Substitutions in a nanobody designed against an ABM domain protein

The target is an ABM domain-containing protein from Actinomycetes.

Target sequence: MSPVIVVATISPKPGEEAAVRDAVLAAIPQVHAEPGCGKYALHEATGDSTDLVMIERWESMEALAAHGKAPALAELGKAIGNLLAAPLDVKTFTAVPAGDDDKGAV

Starting nanobody, numbered sequentially along the chain: QVKLEESGGGLVQAGGSLRLSCAASERTDSFGAVAWFRQAPGAEREFVAVILWIGDRTYYADSVKGRFTISRDNAKVTVYLQMNNLKREDTAVYFCAVSWLESKTKNSNLYAYWGQGTQVTVSS

Predicted starting complex, target first:
Amino acid sequence: MSPVIVVATISPKPGEEAAVRDAVLAAIPQVHAEPGCGKYALHEATGDSTDLVMIERWESMEALAAHGKAPALAELGKAIGNLLAAPLDVKTFTAVPAGDDDKGAV
Amino acid sequence: QVKLEESGGGLVQAGGSLRLSCAASERTDSFGAVAWFRQAPGAEREFVAVILWIGDRTYYADSVKGRFTISRDNAKVTVYLQMNNLKREDTAVYFCAVSWLESKTKNSNLYAYWGQGTQVTVSS
């Protein structure tokens, strides 16, 4: 099984930025405890955008699918669903490892 | 545990219409997204359409735009796929799927719960 990288872009409605960020932050400890979670790290856009990006590594596609059923994601989806300006943009990738083990893969 | 049950499949002549239903054990406005996928024999499961909870926003695969319409009832327990002007290429098992997140992803691995599927066969 190969690790799966996820890049999820979260676009809050104007005025909802803190509520969305706080809901995502609240989910993180539970997600980190889920089987197969190698990384689940929230990022803020630089510049004018208020987008947030979650960068994730799951040990397998099966682990990612299990995350999709997990309580943390259900709670997060309900908390932020009507606070978004646009649908979540969720993309999955596999690594193309190169060079240094730490630097050449996420 | 979410359970989904598709119905409304069957045999139809090309040019005809069918309406598929997806009944959920929870209200469909409990999910961020409800989607239809299909799988033809020997092919991978492919995205057909999705309806998002907020604003009932809908998105379609290019191959079905203008012919298929996804919708949901006022009771919010059923999602429909109206399929008009059916073509032989539309023959497949059709599945409904749900995600907790408000996402229009076409990647089937990102949908949490799936129905058992309903067969649609389009004859010439």
């Amino acid at each position: 099984m190969s690790p799966v990288i996820v890049v999820a872009t979260i676009s809050p409605k104007p005025g909802e930025e803190a509520a969305v960020r706080d809901a995502v932050l609240a989910a993180i400890p539970q997600v980190h405890a889920e089987p197969g979670c190698g990384k689940y790290a929230l990022h803020e856009a630089t510049g004018d955008s208020t987008d947030l990006v979650m960068i994730e590594r799951w040990e397998s596609m099966e682990a990612l699918a299990a995350h999709g059923k997990a309580p943390a994601l259900a709670e997060l989806g309900k908390a932020i669903g009507n606070l978004l300006a646009a649908p979540l943009d969720v993309k999955t990738f596999t690594a193309v490892p190169a060079g240094d083990d730490d630097k050449g893969a996420v | 545990q979410v359970k989904l049950e598709e119905s409304g499949g069957g045999l139809v002549q090309a040019g005809g219409s069918l309406r598929l239903s997806c009944a959920a054990s929870e209200r469909t406005d409990s999910f961020g997204a409800v989607a239809w996928f299909r799988q033809a024999p020997g092919a991978e499961r492919e995205f057909v359409a999705v309806i998002l909870w907020i604003g009932d926003r809908t998105y379609y695969a290019d191959s079905v735009k203008g012919r298929f319409t996804i919708s949901r009832d006022n009771a919010k327990v059923t999602v429909y796929l109206q399929m008009n002007n059916l073509k032989r290429e539309d023959t497949a098992v059709y599945f409904c799927a749900v995600s907790w997140l408000e996402s229009k992803t076409k990647n089937s691995n990102l949908y949490a719960y799936w129905g058992q599927g309903t067969q649609v066969t389009v004859s010439s």

All structures and binding outcomes here come from a predictive model, not from measurement.

1. The first mutant changed the nanobody's Arg57 to Phe in CDR2 and Ala112 to Leu in CDR3. Arg57 had grazed the target's Ala85, Ala86 and Pro87, while Ala112 rested against its Lys69. This was a far poorer predicted binder than the starting design, which remained the incumbent. The model could not place it reliably; possibly a leucine was too large for the space beside Lys69.

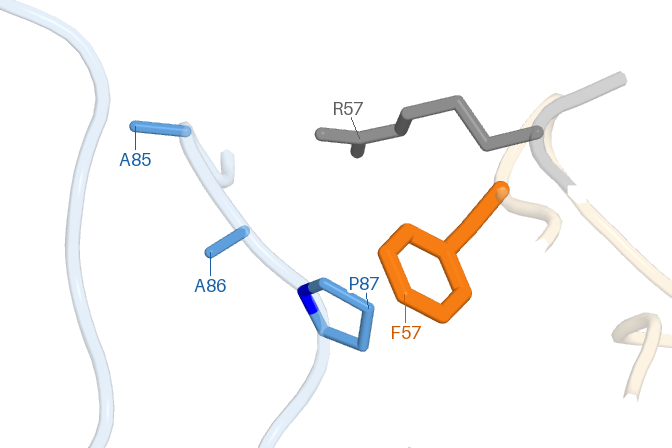
Arg57 to Phe near target Ala85, Ala86 and Pro87, with the old side chain gray, the new one orange and target residues blue. Here and below, any dashes link polar atoms that lie close in one sampled model; some don't hold up in repeat predictions, and the text doesn't count them.

2. Three CDR3 substitutions came together: Ser103 to Gly, Leu110 to Ile and Tyr113 to Arg. Leu110 had lain against the target's Leu64 and Val90, Ser103 had brushed its Pro87, Leu88 and Val90, and Tyr113 had just reached its Lys69. By the model, the mutant was much less likely to bind. No dependable complex emerged. Glycine may have loosened the loop, or arginine may have been repelled by the lysine.

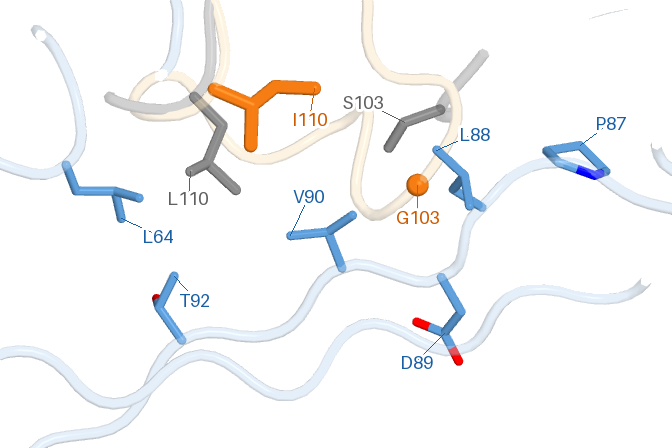
Leu110 to Ile and Ser103 to Gly, overlaid on the earlier pose, near target Leu64, Leu88 and Val90.

3. Glu102 to Lys was paired with Asn109 to Ser, both in CDR3. Glu102 had shared a backbone hydrogen bond with the target's Leu88, and Asn109 had leaned on its helical Met61. The result was a much poorer predicted binder, with no settled position on the target. Lysine can make the same backbone bond, so the old contacts offered no clear explanation.

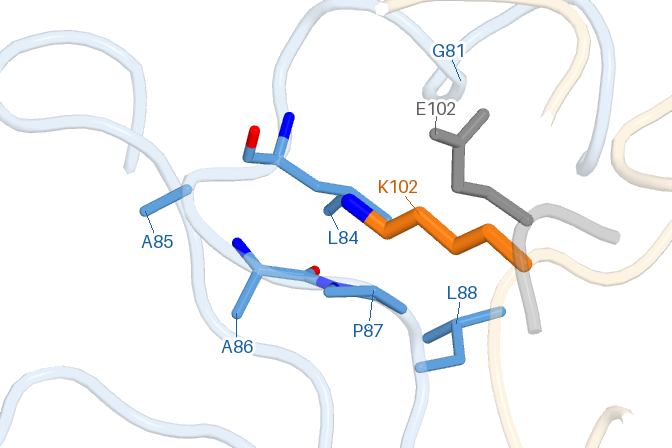
Glu102 to Lys, overlaid on the earlier pose, near target Gly81, Leu84 and Leu88.

4. This mutant combined Tyr59 to Arg in CDR2 with Leu101 to Met and Glu102 to Ala. Tyr59 had skimmed the target's Pro87, Leu101 had nestled against its Leu73 and Leu88, and Glu102 had bonded to the Leu88 backbone. The model judged it far less likely to bind and left its placement uncertain. Flexible methionine may have fitted the hydrophobic patch less snugly than leucine, though it was not tested alone.

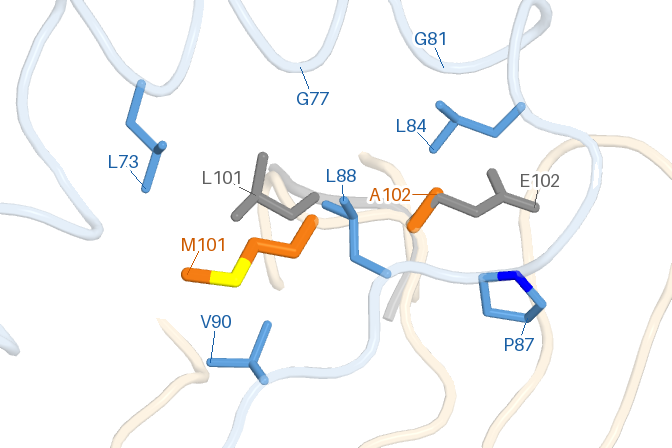
Glu102 to Ala and Leu101 to Met, overlaid on the earlier pose, near target Leu73 and Leu88.

5. Ser30 to Asn in CDR1 accompanied Trp100 to Tyr in CDR3. Ser30 had made slight contact with the target's Lys78, and Trp100 had covered its Ala74 and Lys78. A better predicted binder resulted, and it became the incumbent. Asn30 had no lasting contact, while Tyr100 lay against the target's Lys69 and Ala74. The smaller ring may have suited this helical surface, although the two substitutions were not separated.

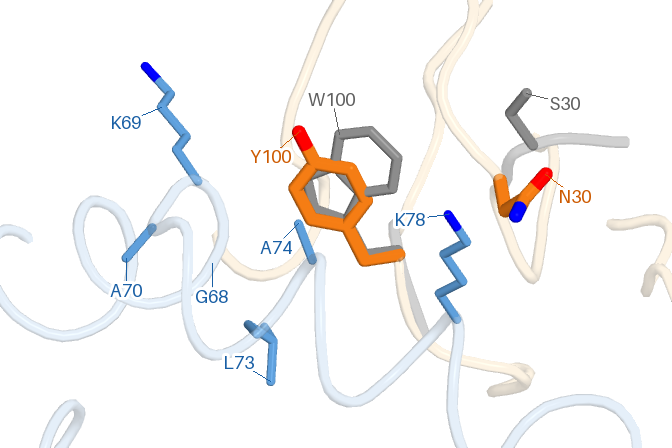
Trp100 to Tyr and Ser30 to Asn, with target Lys69, Ala74 and Lys78.

6. Next came Asn30 to Ile and Tyr100 to Trp. Asn30 had stayed largely clear of the target, whereas Tyr100 had met its Lys69 and Ala74. This mutant was far less likely to bind, by the model, and sat in a different orientation. Ile30 touched the target's Gly77 and Gly81, and Trp100 lay against its Gly68, Leu73 and Leu88, hydrogen bonding to the Gly68 backbone. These new contacts apparently did not compensate for leaving the earlier arrangement.

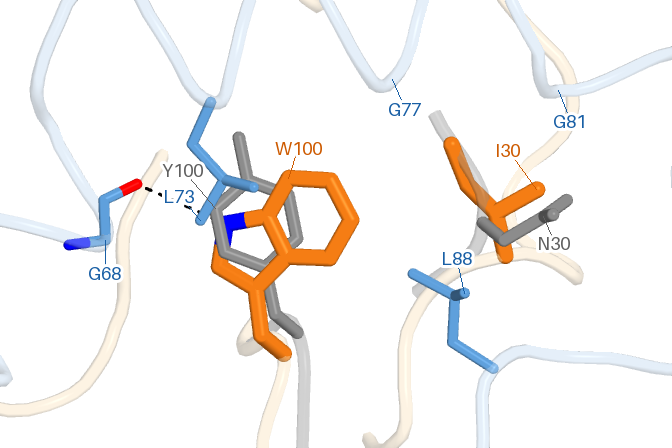
Tyr100 to Trp and Asn30 to Ile, with the old binder overlaid on the new pose, near target Gly68, Leu73, Gly77 and Gly81.

7. The substitutions were Leu52 to Ser and Tyr59 to His in CDR2, plus Tyr100 to Val. Leu52 had pressed on the target's Pro87, which Tyr59 grazed, and Tyr100 had met its Lys69 and Ala74. The mutant proved a far poorer predicted binder, lacking any trustworthy placement. All three side chains had shrunk, probably removing nonpolar surface from both the target's loop and its helical face.

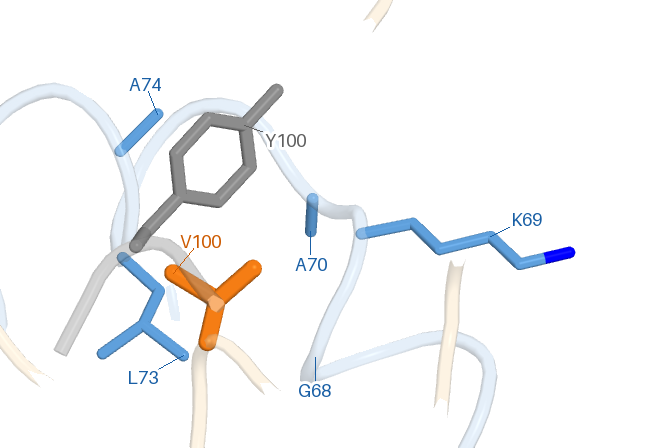
Tyr100 to Val near target Lys69, Leu73 and Ala74.

8. Arg57 to Asp was tried with Tyr100 to Leu. In the incumbent, Arg57 lay along the target's Pro87 and Tyr100 against its Lys69 and Ala74. The model found binding much less likely and offered no convincing complex. A short, charged aspartate would be an awkward neighbour for proline, and leucine lacks tyrosine's flat face; either could have mattered.

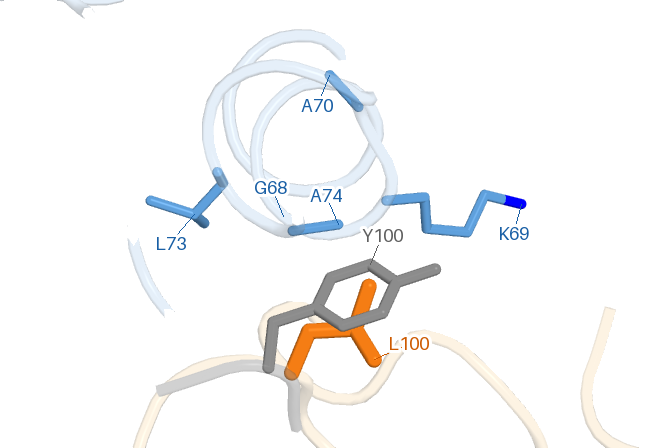
Tyr100 to Leu beside target Gly68, Lys69 and Ala74.

9. This mutant carried Leu52 to Ile and Asn109 to Pro. The old residues had touched the target's Pro87 and Met61, respectively. It was a better predicted binder and replaced the incumbent. Ile52 kept the Pro87 contact, while Pro109 spread across the target's Met61, Leu64 and Ala65, a nonpolar patch that plausibly suited its ring. Elsewhere, Glu102 reached the target's Gly81 and hydrogen bonded to its Asn82 backbone, and Asn107 bonded to its Val90 backbone, suggesting a more closely seated CDR3.

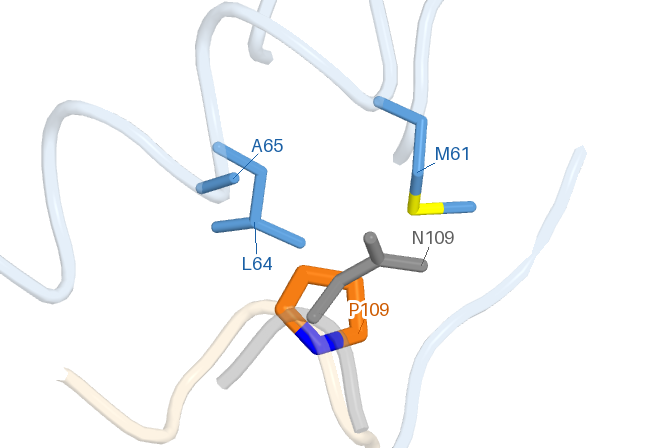
Asn109 to Pro with target Met61, Leu64 and Ala65.

10. Arg57 to Leu was joined by Tyr100 to Phe. Arg57 had been hydrogen bonded to the backbone of the target's Ala85, and Tyr100 had spanned its Gly68, Lys69, Leu73 and Ala74. The mutant was about as likely to bind, by the model, so the incumbent stayed. Leu57 settled on the target's Pro87, and Phe100 kept the tyrosine's partners except Gly68. This suggested that the ring mattered more than the hydroxyl, and that arginine's bond was replaceable.

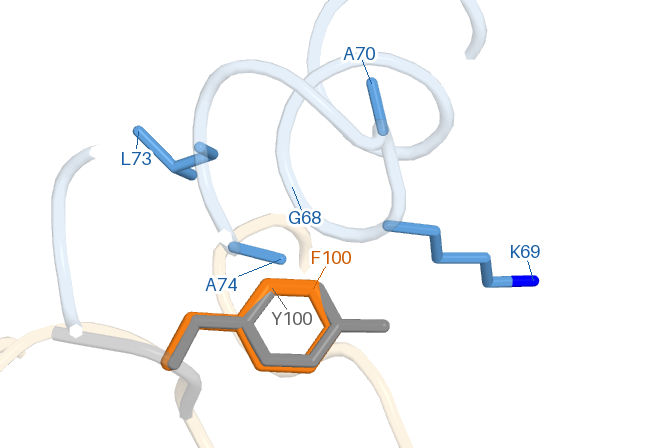
Tyr100 to Phe near target Gly68, Lys69, Leu73 and Ala74.

11. CDR2 received Ile52 to Gly, Arg57 to His and Tyr59 to Trp. Ile52 and Tyr59 had both rested on the target's Pro87, with Arg57 bonded to its Ala85 backbone. The outcome was a far poorer predicted binder in a shifted position. Gly52 lost contact, His57 only brushed the target's Lys13, Gly81, Asn82 and Leu84, and Trp59 covered its Ala85 through Pro87. The contacts Glu102 and Asn107 had gained in mutant 9 vanished, so reshaping CDR2 seemed to unseat CDR3 too.

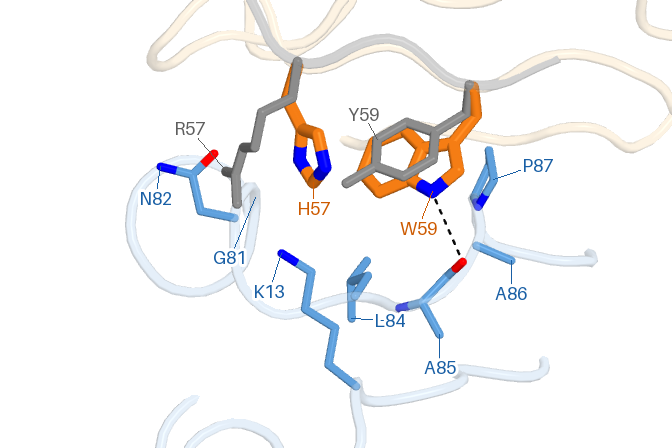
Arg57 to His and Tyr59 to Trp, with the old binder overlaid on the new pose, near target Asn82, Ala85 and Pro87.

12. Ile54 to Leu in CDR2 came with Tyr100 to Val. Ile54 had sat against the target's Gly81 and Asn82, and Tyr100 across its Gly68, Lys69, Leu73 and Ala74. By the model, this mutant was less likely to bind. Leu54 retained only Asn82, and Val100 only Leu73 and Ala74. Lys104 now touched the target's Asp89 and Thr105 bonded to its Val90 backbone, but these gains evidently did not offset the thinner coverage of the helices.

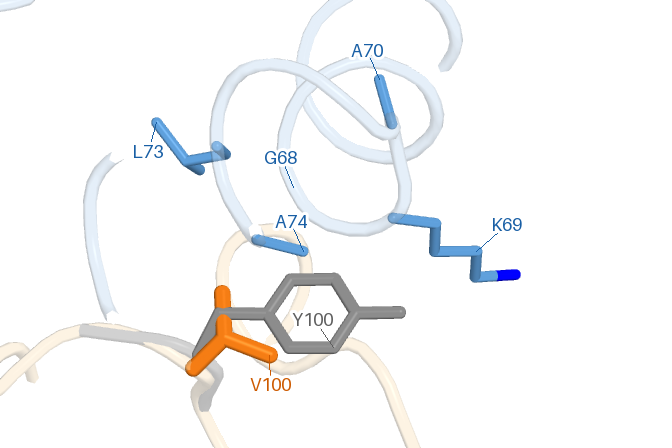
Tyr100 to Val alongside target Gly68, Lys69, Leu73 and Ala74.

13. This mutant made three substitutions: Ile54 to Pro, Glu102 to Asn and Pro109 to Asn. Ile54 had touched the target's Gly81 and Asn82; Glu102 had touched its Gly81 and bonded to the Asn82 and Leu88 backbones; Pro109 had covered its Met61, Leu64 and Ala65. The model rated it more likely to bind, making it the incumbent. Pro54 kept isoleucine's partners, Asn102 met the target's Leu84 while preserving the Leu88 bond, and Asn109 touched only Met61. Leu110 gained the target's Thr92 and Tyr113 its Lys69, although Ile52 left Pro87 and Asn107 lost its Val90 bond. Proline may have stiffened CDR2, and neutral asparagine may have sat more easily among leucines than glutamate, but neither was isolated.

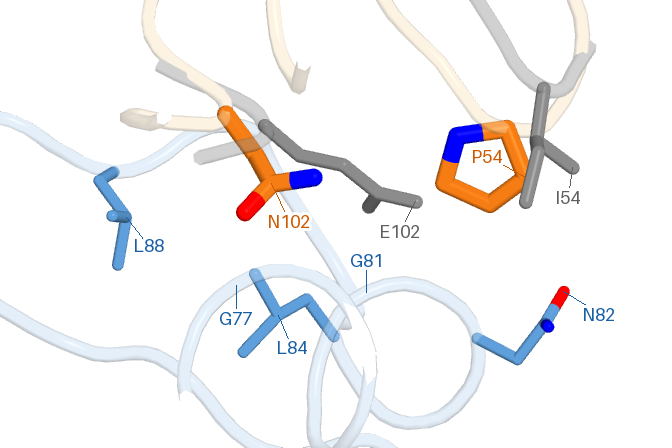
Glu102 to Asn and Ile54 to Pro, with target Gly81, Asn82, Leu84 and Leu88.

14. Tyr59 to Asp, Tyr100 to Trp and Leu110 to Ile were combined. Tyr59 had rested on the target's Pro87, Tyr100 on its Lys69, Leu73 and Ala74, and Leu110 on its strand residues Val90 and Thr92. This gave a much poorer predicted binder that could not be positioned with confidence. Aspartate gave up a ring suited to proline, and the other substitutions had appeared in mutants 6 and 2, so all three were suspects.

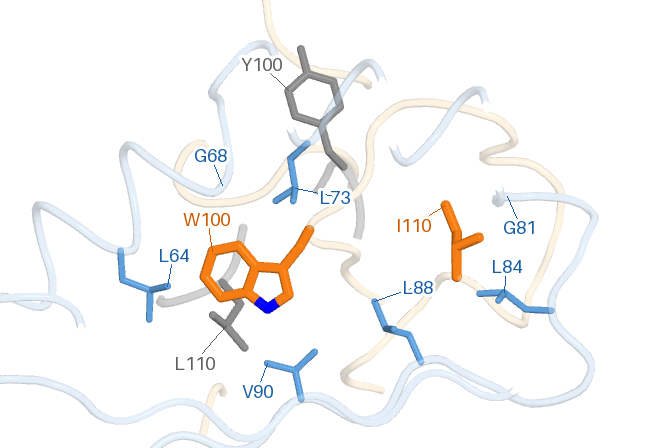
Tyr100 to Trp and Leu110 to Ile near target Leu64, Leu73 and Val90.

15. Here Pro54 to Leu accompanied Asn107 to Tyr and Asn109 to Asp. Pro54 had abutted the target's Gly81 and Asn82, Asn107 had hydrogen bonded to its Thr92, and Asn109 had touched its Met61. Binding became far less likely, by the model, and no reliable arrangement was found. Bulky tyrosine may have broken the Thr92 bond, while a charge may have been unwelcome beside methionine.

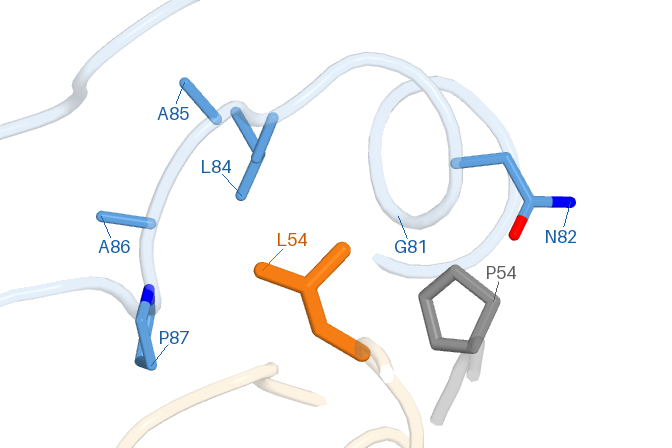
Pro54 to Leu near target Gly81, Asn82 and Leu84.

16. Each CDR took one substitution: Asp29 to Glu, Tyr59 to Phe and Tyr113 to Phe. The backbone of Asp29 had hydrogen bonded to the target's Lys78, while the tyrosines lay against its Pro87 and Lys69, respectively. The mutant was a poorer predicted binder. Both phenylalanines kept those contacts and Arg57 gained one with Pro87, but Glu29 no longer held the target. The lost Lys78 bond was the most visible candidate, though the missing hydroxyls could have contributed.

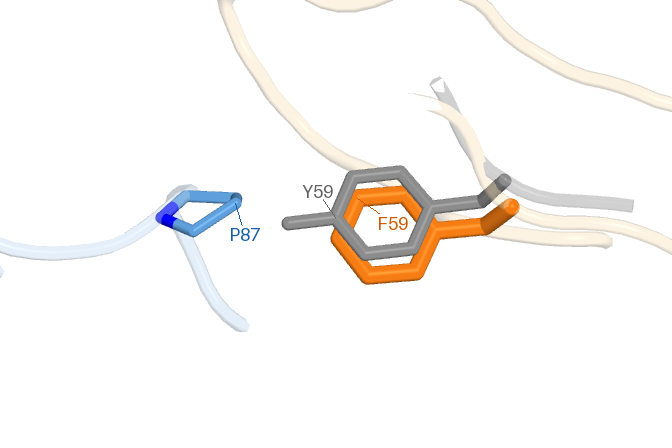
Tyr59 to Phe beside target Pro87.

17. The next set was Asp29 to Asn, Pro54 to Ile and Tyr100 to Gly. Asp29 had bonded to the target's Lys78, Pro54 had met its Gly81 and Asn82, and Tyr100 had covered its Lys69, Leu73 and Ala74. The model considered this mutant much less likely to bind and could not settle on a complex. Since earlier incumbents had tolerated Ile54, removing the whole ring at 100 seemed a likelier cause, perhaps alongside the lost charge near Lys78.

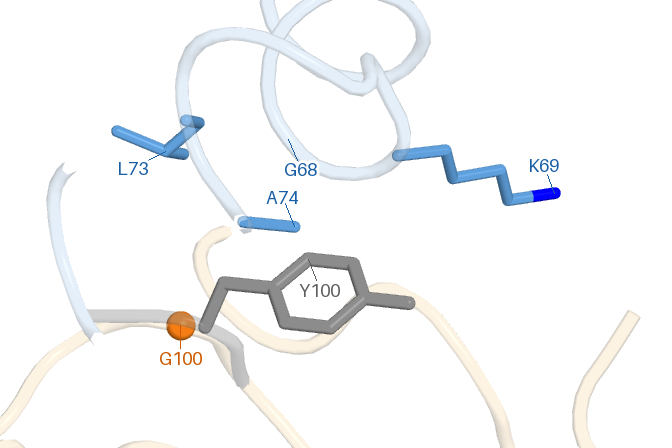
Tyr100 to Gly, overlaid on the earlier pose, near target Lys69, Leu73 and Ala74.

18. Within CDR3, Lys104 to Met was paired with Asn109 to Lys. Lys104 had skimmed the target's Pro87 and Leu88, and Asn109 had leaned on its Met61. A far poorer predicted binder resulted. Yet Met104 still grazed Leu88, Lys109 still touched Met61, and Ile52 regained Pro87. The contacts did not explain the drop, although a charge beside methionine may again have been costly.

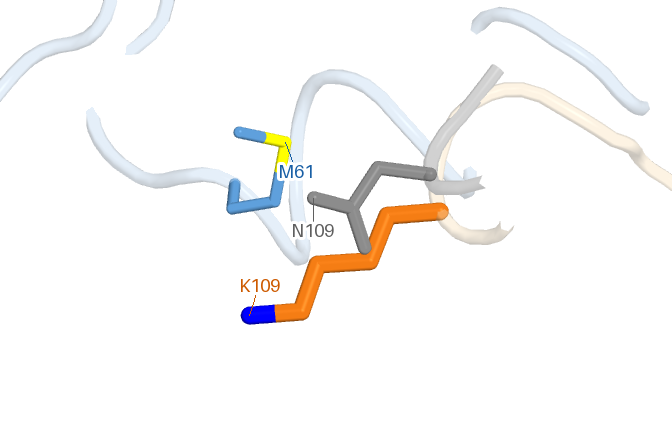
Asn109 to Lys beside target Met61.

19. Pro54 to His, Leu101 to Tyr and Thr105 to Phe were introduced together. Pro54 had met the target's Gly81 and Asn82, Leu101 had fitted among its Leu73, Leu88 and Val90, and Thr105 had brushed its Val90. The mutant was less likely to bind, by the model, and adopted another orientation. His54 moved to the target's Asp89, and Phe105 made no persistent contact. Tyr101 lay against the target's Leu64, Gly68 and Val90, bonding to the backbones of the first two. Tyrosine may have been too large for leucine's niche.

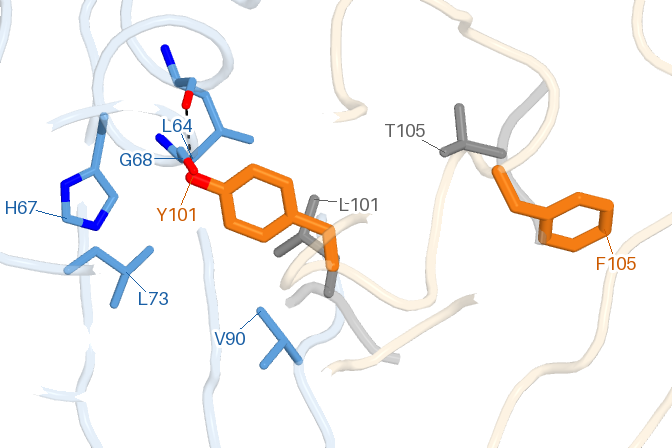
Leu101 to Tyr and Thr105 to Phe, with the old binder overlaid on the new pose, near target Leu64, Gly68 and Val90.

Mutant 13 was the best design overall, a far better predicted binder than the start, with a confidently modelled interface. It carried Ser30 to Asn, Leu52 to Ile, Ile54 to Pro, Trp100 to Tyr and Glu102 to Asn, while position 109 had returned to asparagine.

Final sequence: QVKLEESGGGLVQAGGSLRLSCAASERTDNFGAVAWFRQAPGAEREFVAVIIWPGDRTYYADSVKGRFTISRDNAKVTVYLQMNNLKREDTAVYFCAVSYLNSKTKNSNLYAYWGQGTQVTVSS

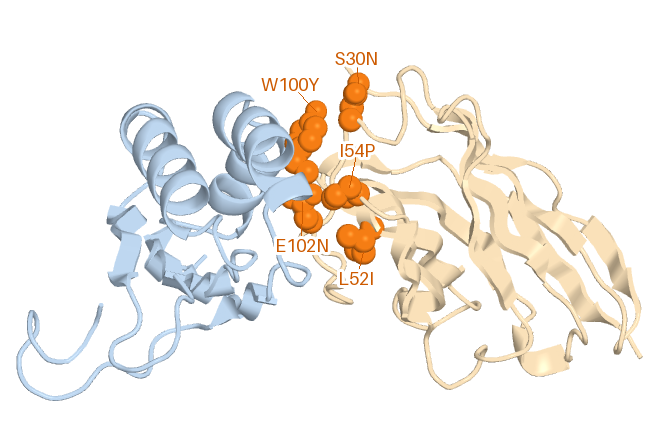
The final complex, with the target pale blue, the binder pale orange and side chains that differ from the start as orange spheres.

No substitution was tested alone, so the preferences are inferred. In CDR3, the predictions favored tyrosine or phenylalanine at 100, over the target's Lys69, Leu73 and Ala74, with Tyr113 also meeting Lys69. They favored Leu101 among the target's Leu73, Leu88 and Val90, and Leu110 on its Val90 and Thr92. Asn102 and Ser103 supplied hydrogen bonds to the target's Leu88 backbone, and Asn107 one to its Thr92. Beside the target's Met61, compact, uncharged asparagine or proline suited position 109.

In the other loops, the predictions favored Pro54 against the target's Gly81 and Asn82, Trp53 on its Lys78 and Gly81, Tyr59 on its Pro87, and Asp29 bonding to its Lys78. They argued against small or aliphatic residues at 100, a return to tryptophan there, charge at 109, isoleucine at 110, shrinking the side chain at 52, and replacing Leu101 or Tyr59.